# Fitting a minibinder to a probable nitronate monooxygenase

The surface we are going to look at is a patchwork of loops, short stretches of strand and helices, where aromatic and aliphatic side chains lie among polar and charged ones. It belongs to a probable nitronate monooxygenase from Fructilactobacillus.

Here is the target sequence: MEANKMSKNPITKILGIKYPLIQAPLNWLTDAKFVAAVSNAGGLGTFGPNAGKTSPEQDSMKTLTEEIKRAQQLTDKPFAVNLMVSSSDDFIYPNQVFETALAAGVRTFVLSGFLNTELIKKVKKSGSKLIVREMNSTVSGAKEAEKLGADVIVATGYDEGGVIPTTGFGTFTTVPRIVDAVSIPVIAAGGVTDVRGVRAAFALGAQGVYVGTRLIVTNENRTAQITKEKIVDSGVNDILLVAPNQRSIKNAAADKWAAEFDDGDHETFAATRKAGGVRPAMLDGKINDGVISFDVGIDNIHEIKSVWEVVDEMMADFK

And here is the starting binder, 64 residues long: SRRERYYAIMREVLKELGFDFDDFSDSDQAQLEAALKRLEDHDGDDESVREEIKQVILFLLFFW

Modelled complex:
């Protein structure tokens, strides 16, 4: 792809970034080093929930402020902060995150979950850029987000590895449906792991990609080294559903929860969180404890690379 | 009071899921309390209030 095509991409123009690649928020797994590495590589780094934290007891707003300051020392490129919205009426907590990040100088936000009108209007009044990723990608939700002032829409398919859409619709059908519904740019999420996924996303009408789990398997991501090595050694046949909306790579804990879920125990989600969620295996390297959250594109991931290498390879057509 | 009843329901739901309210961060506690305040204006029975509280708790648990 010629350099002229890159300079004309609406995502790169809107967000002030080199490549139309947004790093997904990745609960517990983002910190200043990783976010800055993505932004320095030409994508948009994003602080997810619990950024920089190692335990629930740590103050989220203080830790987020510290991580933003560290990222600003490591990159002069833009990066975003995720705002998790639990329902259309949920304002107080995501607004605290927004105000904390805005005060620290962040001007790009990713709203994830549900649309809160008051929050969206407040984000846009601040002059910030807003990326919207709804829990389930719908035509009505995308149109409403556009009407409220969203700059970019994420169209997320069932192949996603984090909080998966409950409708079960794949990326291949979801992306063009959302592209046709709105005039603002759409980025594709769910199963995008390499340059083929990027090319497919553009063929479907997306103008960028939203990448989560491929970037977990990088040197700069804080996921434990032993867990990255397990991911590389795993394939799609090792991916289990442990709850209605939670995938995990098989391990002793996940095997138990998958069996219970298959037997009709829909309370397995609470059990995974009681065990510490992603923290035991993904942060602490206790590979048989907790959830190893990953998407079904795992077969395309064969080695641990630097963030720069992953971005360079995925954006080959945009150089 | 209605507030006291909703706090009791919340603590029961948390206990059934294996959690204690006091183990949550200040921000998670604030989100739960905000949800209880929204429900104070509802004219729902205990079962409907319990289900709404459970859904807020389950969403917060995504980030536990």
């Amino acid at each position: 792809m010629e350099a002229n095509k890159m300079s004309k991409n609406p995502i790169t123009k809107i967000l002030g970034i080199k490549y139309p690649l947004i790093q997904a928020p990745l609960n517990w797994l983002t910190d200043a080093k990783f976010v800055a590495a993505v932004s320095n590589a030409g994508g948009l780094g994003t602080f997810g929930p619990n950024a920089g934290k190692t335990s629930p007891e740590q103050d989220s707003m203080k830790t987020l402020t510290e991580e933003i300051k560290r990222a600003q020392q490591l990159t002069d490129k833009p990066f975003a902060v995720n705002l998790m919205v639990s329902s259309s009426d949920d304002f107080i907590y995501p607004n605290q995150v927004f105000e904390t990040a805005l005060a620290a100088g962040v001007r790009t936000f990713v709203l994830s979950g549900f649309l809160n009108t008051e929050l969206i209007k407040k984000v846009k009044k601040s002059g910030s850029k807003l990326i919207v990723r709804e829990m389930n990608s719908t035509v009505s939700g995308a149109k409403e987000a556009e009407k409220l002032g969203a700059d970019v829409i994420v169209a997320t398919g069932y192949d996603e590895g984090g909080v998966i859409p409950t409708t079960g619709f794949g990326t291949f059908t979801t992306v063009p449906r959302i592209v046709d519904a709105v005039s603002i740019p759409v980025i594709a999420a769910g199963g995008v792991t390499d340059v083929r996924g990027v090319r497919a996303a553009f063929a479907l009408g997306a103008q960028g990609v939203y990448v989560g789990t491929r970037l977990i398997v990088t040197n700069e991501n804080r996921t434990a080294q032993i867990t990255k090595e397990k991911i590389v050694d795993s394939g799609v046949n090792d991916i289990l559903l442990v709850a209605p909306n939670q995938r995990s790579i098989k391990n002793a804990a996940a095997d138990k929860w998958a069996a219970e879920f298959d037997d009709g125990d829909h309370e397995t989600f609470a059990a995974t969180r009681k065990a510490g969620g992603v923290r035991p295996a993904m942060l602490d390297g206790k590979i048989n404890d907790g959830v190893i959250s990953f998407d079904v594109g795992i077969d395309n991931i064969h080695e641990i690379k630097s963030v720069w290498e992953v971005v360079d390879e995925m954006m080959a057509d945009f150089k | 009071s209605r507030r006291e009843r909703y706090y009791a329901i919340m603590r029961e739901v948390l206990k059934e899921l294996g959690f204690d309210f006091d183990d949550f961060s200040d921000s998670d506690q604030a989100q739960l309390e905000a949800a209880l305040k929204r429900l104070e204006d509802h004219d729902g029975d205990d079962e409907s209030v319990r289900e709404e509280i459970k859904q807020v708790i389950l969403f917060l648990l995504f980030f536990w």

Every structure and every effect on binding that you will meet was computed, and none was measured. Each mutant was made from the best design so far, the incumbent, and compared with it. Swaps always refer to the binder. At the outset, the model could not place the binder on the target with any confidence.

## 1. R38->M

We first examined R38->M for binding, and the predicted result was about level with the incumbent. The swap replaced a positive charge in the binder's second helix with a flexible, nonpolar side chain. Neither version settled on the target, so there were no contacts to compare, and the starting design stayed.

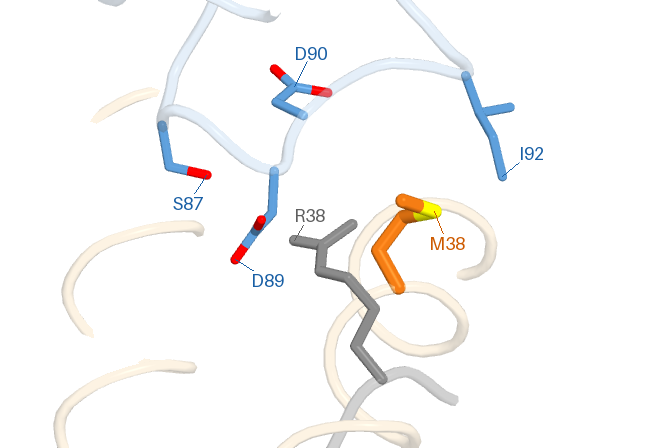
R38->M near target S87, D89, D90 and I92, with the old side chain in gray, the new one in orange and the target's residues in blue. Only one of the repeated predictions is pictured each time, with dashes for its possible hydrogen bonds; the text counts only contacts that most of the models share.

## 2. F19->Y + Q31->V

When F19->Y + Q31->V was modeled, the complex was destabilized. A loop aromatic gained a hydroxyl, while a polar residue in the second helix became valine, which generally suits helices less well. With the binder's placement still uncertain, contacts could not explain the loss, and we could blame neither swap alone.

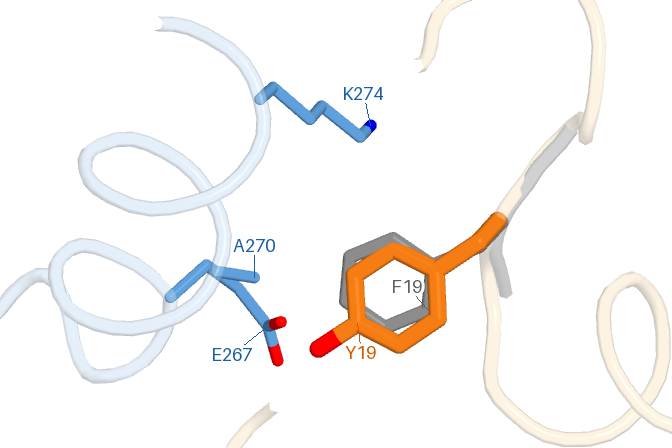
F19->Y near target E267, A270 and K274, with the old binder laid onto the new pose.

## 3. F62->Y

The F62->Y mutant was expected to bind about as well as the incumbent. This added a hydroxyl to a ring in the third helix. The binder still had no reliable position, so the tie told us little about whether the target had room for that hydroxyl. The swap was not kept.

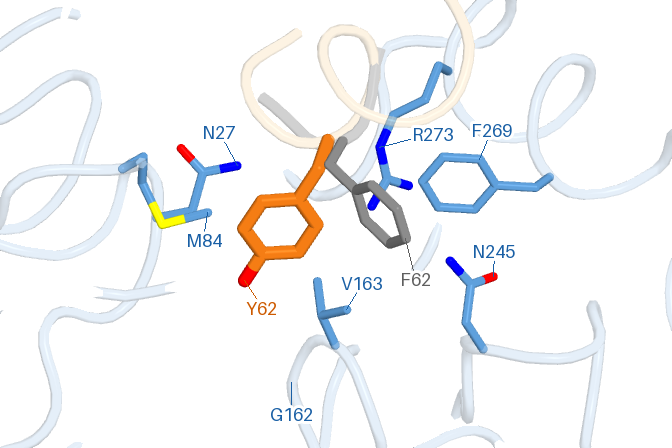
F62->Y among target residues including G162, V163, F269 and R273.

## 4. L17->I + L61->W

By the model's reckoning, L17->I + L61->W was a weaker binder than the incumbent. It put a beta-branched residue in the first helix and a bulky indole in the third. Either might have fitted poorly, but there was no trustworthy complex in which to check.

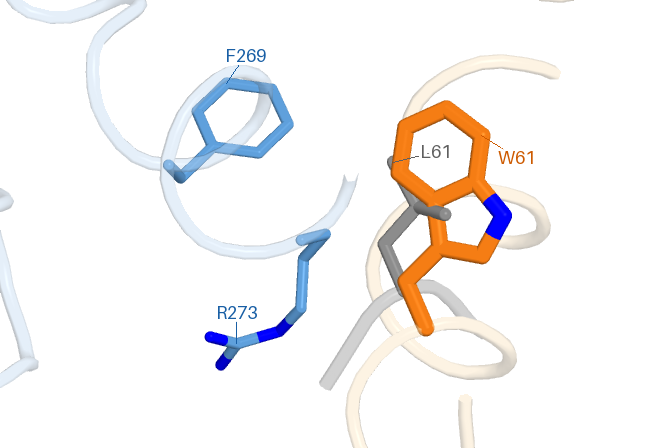
L61->W beside target F269 and R273.

## 5. A34->Y + F63->I

A34->Y + F63->I was worth a look because it impaired predicted binding. The second helix gained a large ring and the third lost one. The binder's position remained unresolved, leaving the loss unexplained, and the starting design held its place.

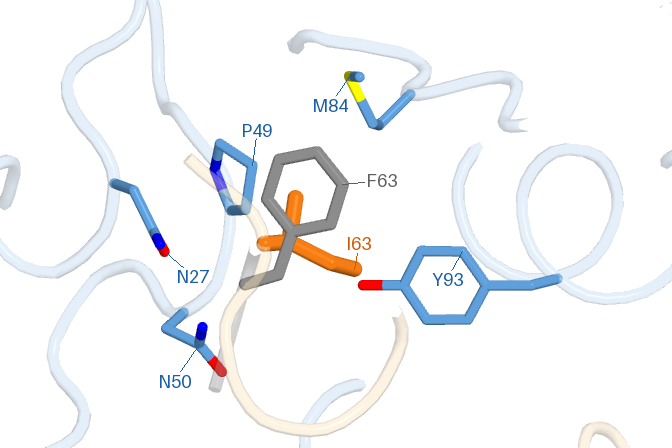
F63->I near target N27, P49, N50, M84 and Y93.

## 6. S27->E

For S27->E, the computed verdict on binding was a large gain over the incumbent. Where the serine version had never settled, we now had a defined complex. The glutamate, in the second helix, rested against target S60 and made hydrogen bonds to that residue, its backbone included, and to target Y93.

A plausible reading is that the longer side chain reached donors that serine could not, and so helped fix the binder in place. Notice that the gain came despite a like charge nearby, target D59. This mutant became the incumbent.

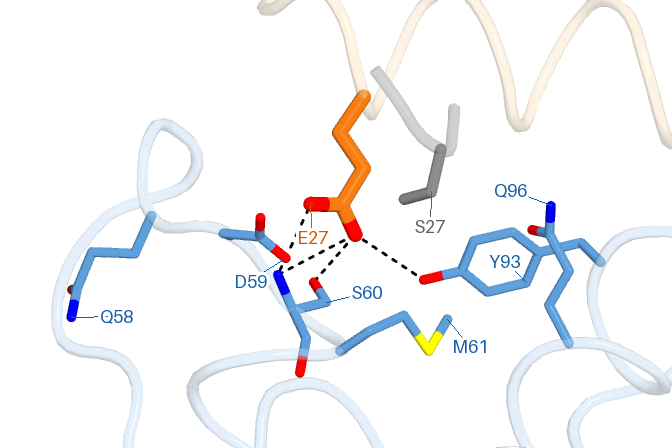
S27->E near target D59, S60 and Y93.

## 7. L61->V

Modeling L61->V left the complex greatly destabilized. In the incumbent, this third-helix leucine lay against target F269; with valine, the model could no longer place the binder confidently. Valine is shorter and branches next to the backbone, so it may have missed the ring or unsettled the helix. We kept leucine.

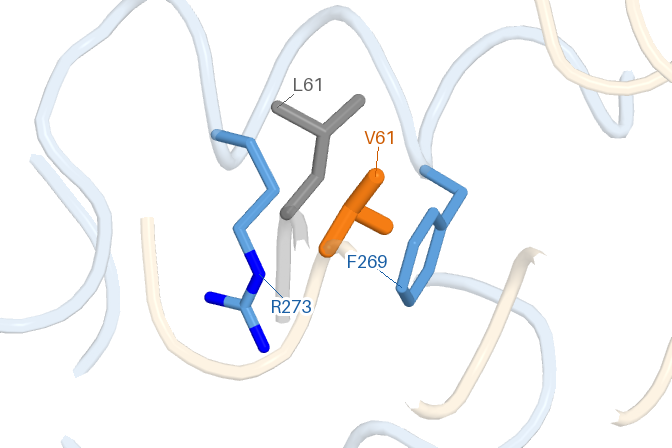
L61->V beside target F269 and R273.

## 8. Q31->R

The Q31->R mutant was predicted to bind more avidly than the incumbent. Both the old and the new second-helix side chains leaned on target Y93, and binder E27 actually lost its hydrogen bond to that tyrosine. So the contacts alone did not account for the gain. Arginine's flat, charged end often pairs well with an aromatic ring, which is one possible reason. R31 was carried forward alongside E27.

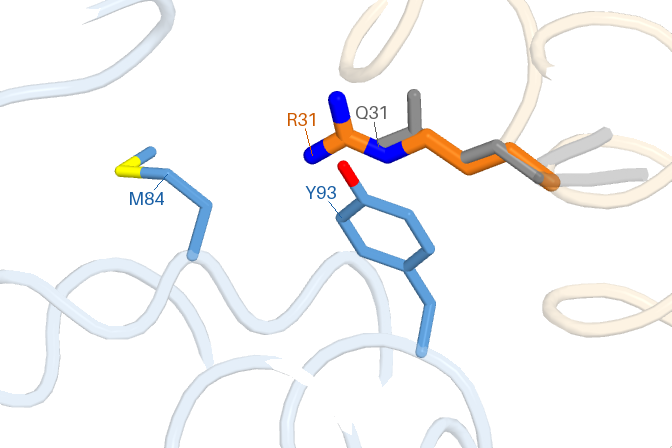
Q31->R near target M84 and Y93.

## 9. F59->Y + F63->S

The model judged F59->Y + F63->S a far weaker binder than the incumbent. Consider what these two third-helix rings had been doing. Binder F59 had nestled among target M84, V85, S86, G113, F114 and M135. Binder F63 had pressed against target N27, M84 and V163, with its backbone hydrogen-bonded to target N27 and N50.

After the swaps, no dependable pose remained. Burying a hydroxyl at 59 could have been costly, as could removing the ring at 63, but this mutant could not separate the two. It was dropped.

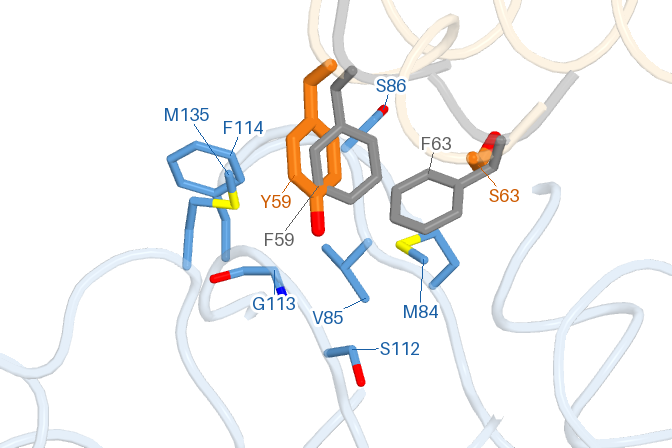
F59->Y + F63->S, with target residues including M84, V85, S86, F114 and M135.

## 10. L61->Y

L61->Y deserved attention because it sharply reduced predicted binding. Leucine's contact with target F269 again gave way to an uncertain placement. Smaller valine and larger tyrosine had now both fared badly, and tryptophan had been part of a losing pair. I would infer that this position depended on leucine's particular size and shape, beyond simply offering the ring a nonpolar neighbor.

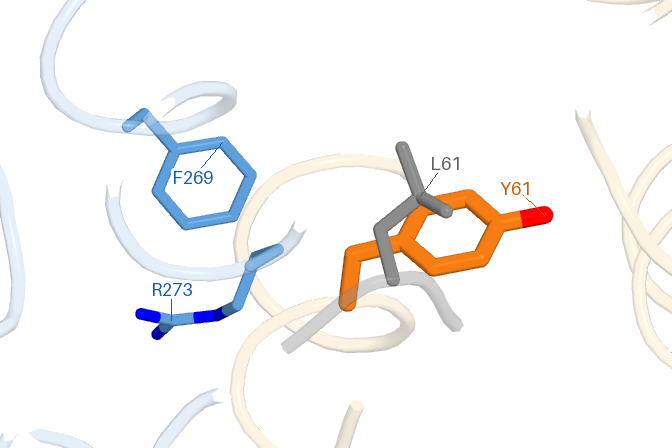
L61->Y beside target F269 and R273.

## 11. L58->V

When we examined L58->V, the binding prediction was roughly parity with the incumbent. Position 58 sat a helical turn from 61 and also touched target F269, and here valine preserved the contact. Apparently, two leucines meeting the same ring differed in how much shortening they could bear. With nothing gained, L58 stayed.

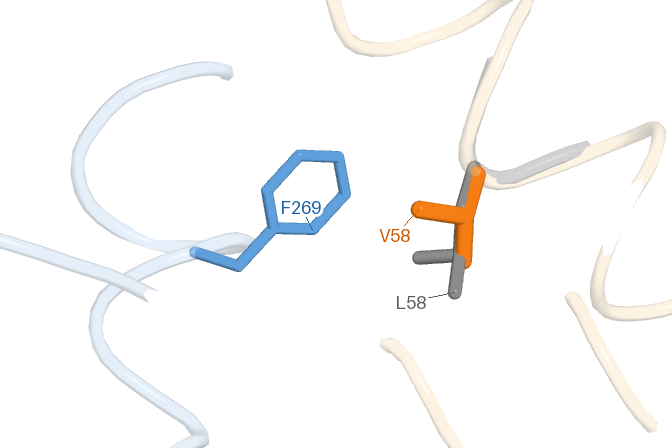
L58->V beside target F269.

## 12. A35->L + F62->V

With A35->L + F62->V, the modeled complex was strongly destabilized. In the second helix, alanine had only grazed target S86 and D90, and leucine found no lasting partner. In the third, valine still touched target V163 and F269, but lost phenylalanine's contacts with target G162 and Q246 and the backbone hydrogen bond to target R273.

Other contacts shifted too. Binder A34 and K37 left target I92, and binder R38 moved from target F91 to D89. Binder E27 came to rest on target Y93, and binder D23 formed a salt bridge with target K274, but these additions did not compensate. Losing the ring seemed a likely cause, though the leucine may have contributed. Neither swap was kept.

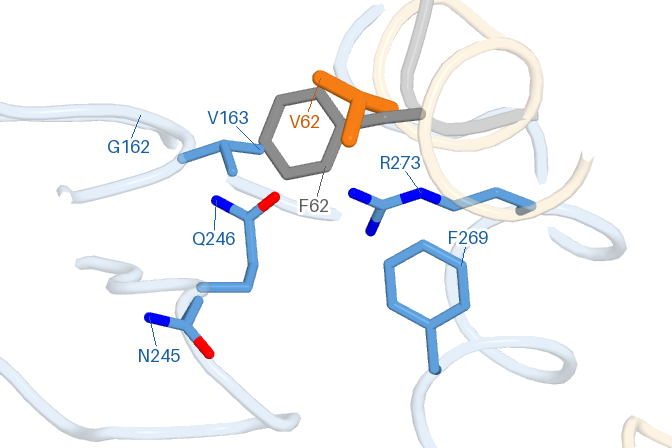
F62->V among target G162, V163, Q246, F269 and R273.

## 13. E16->D + A34->G

The E16->D + A34->G mutant was expected to bind more tightly than the incumbent. Position 16, in the first helix, had no persistent target contact with either acid. In the second helix, alanine had rested on target I92, which glycine merely brushed. Meanwhile binder R38 picked up target D89, and binder L58 reached target H266.

Perhaps the trimming let the helices settle a little differently, but we could not credit either swap alone. Both were carried forward.

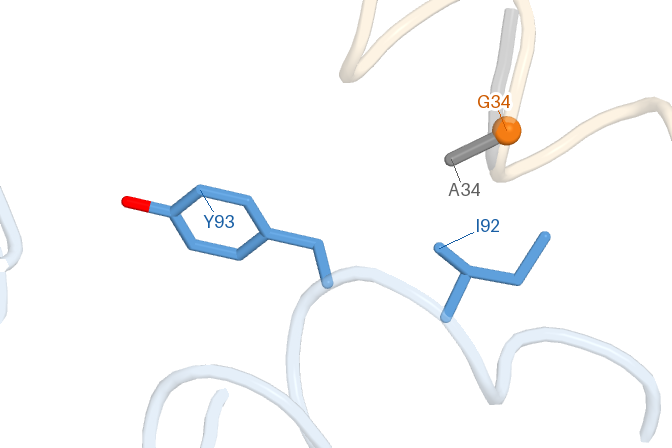
A34->G near target I92 and Y93.

## 14. F63->E

In the model's estimate, F63->E was a far weaker binder than the incumbent. The backbone at this third-helix position kept its hydrogen bond to target N27 and exchanged target N50 for W28, but the packing against target N27, M84 and V163 vanished. A carboxylate was presumably a poor substitute for a ring in those largely nonpolar surroundings. That fitted the earlier losing pairs containing isoleucine or serine here, although only this mutant tested the position alone. F63 stayed.

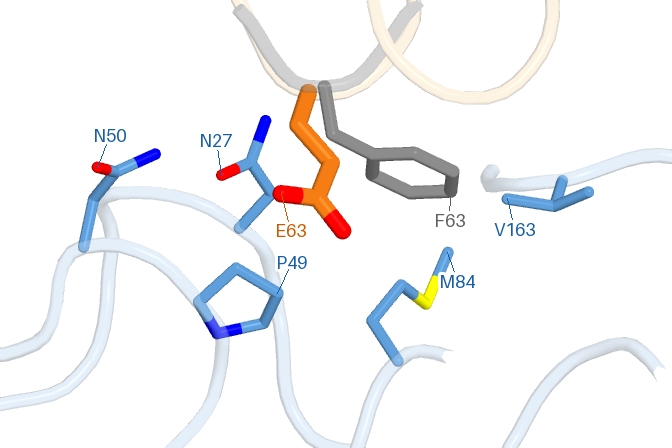
F63->E near target N27, N50, M84 and V163.

## What the target asks of a binder

The best design carried E16->D + S27->E + Q31->R + A34->G. It had a confidently modeled interface and was predicted to bind far better than the start.

Its sequence was: SRRERYYAIMREVLKDLGFDFDDFSDEDQARLEGALKRLEDHDGDDESVREEIKQVILFLLFFW

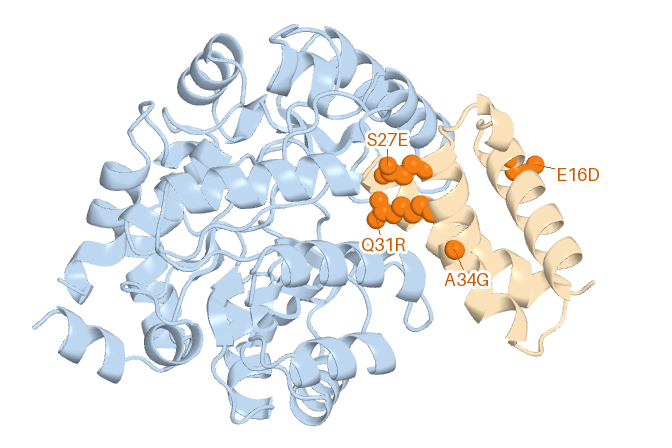
The whole final complex, with the target in pale blue, the binder in pale orange and the side chains that differ from the start as orange spheres.

So what did the predictions favor? They favored a hydrophobic third helix, with F59 among target M84, F114 and M135, F62 against target V163 and F269, and F63 against target M84 and V163. Binder position 61 did best with leucine on target F269, while 58 accepted leucine or valine.

On the second helix, they favored glutamate at 27, hydrogen-bonded to target S60, and arginine at 31, against target Y93. Aspartate at 16 and glycine at 34 were supported only as a pair. The final model also had binder R38 in a salt bridge with target E118, binder F19 against target A270, R273 and K274, and the backbone of binder W64 bonded to target W28 and R279, though no mutant established their individual worth.

The predictions argued against shrinking or enlarging L61 and against putting an acid at 63. Less certainly, because those swaps came in pairs, they also discouraged a hydroxyl at 59 and small side chains in place of the rings at 62 and 63.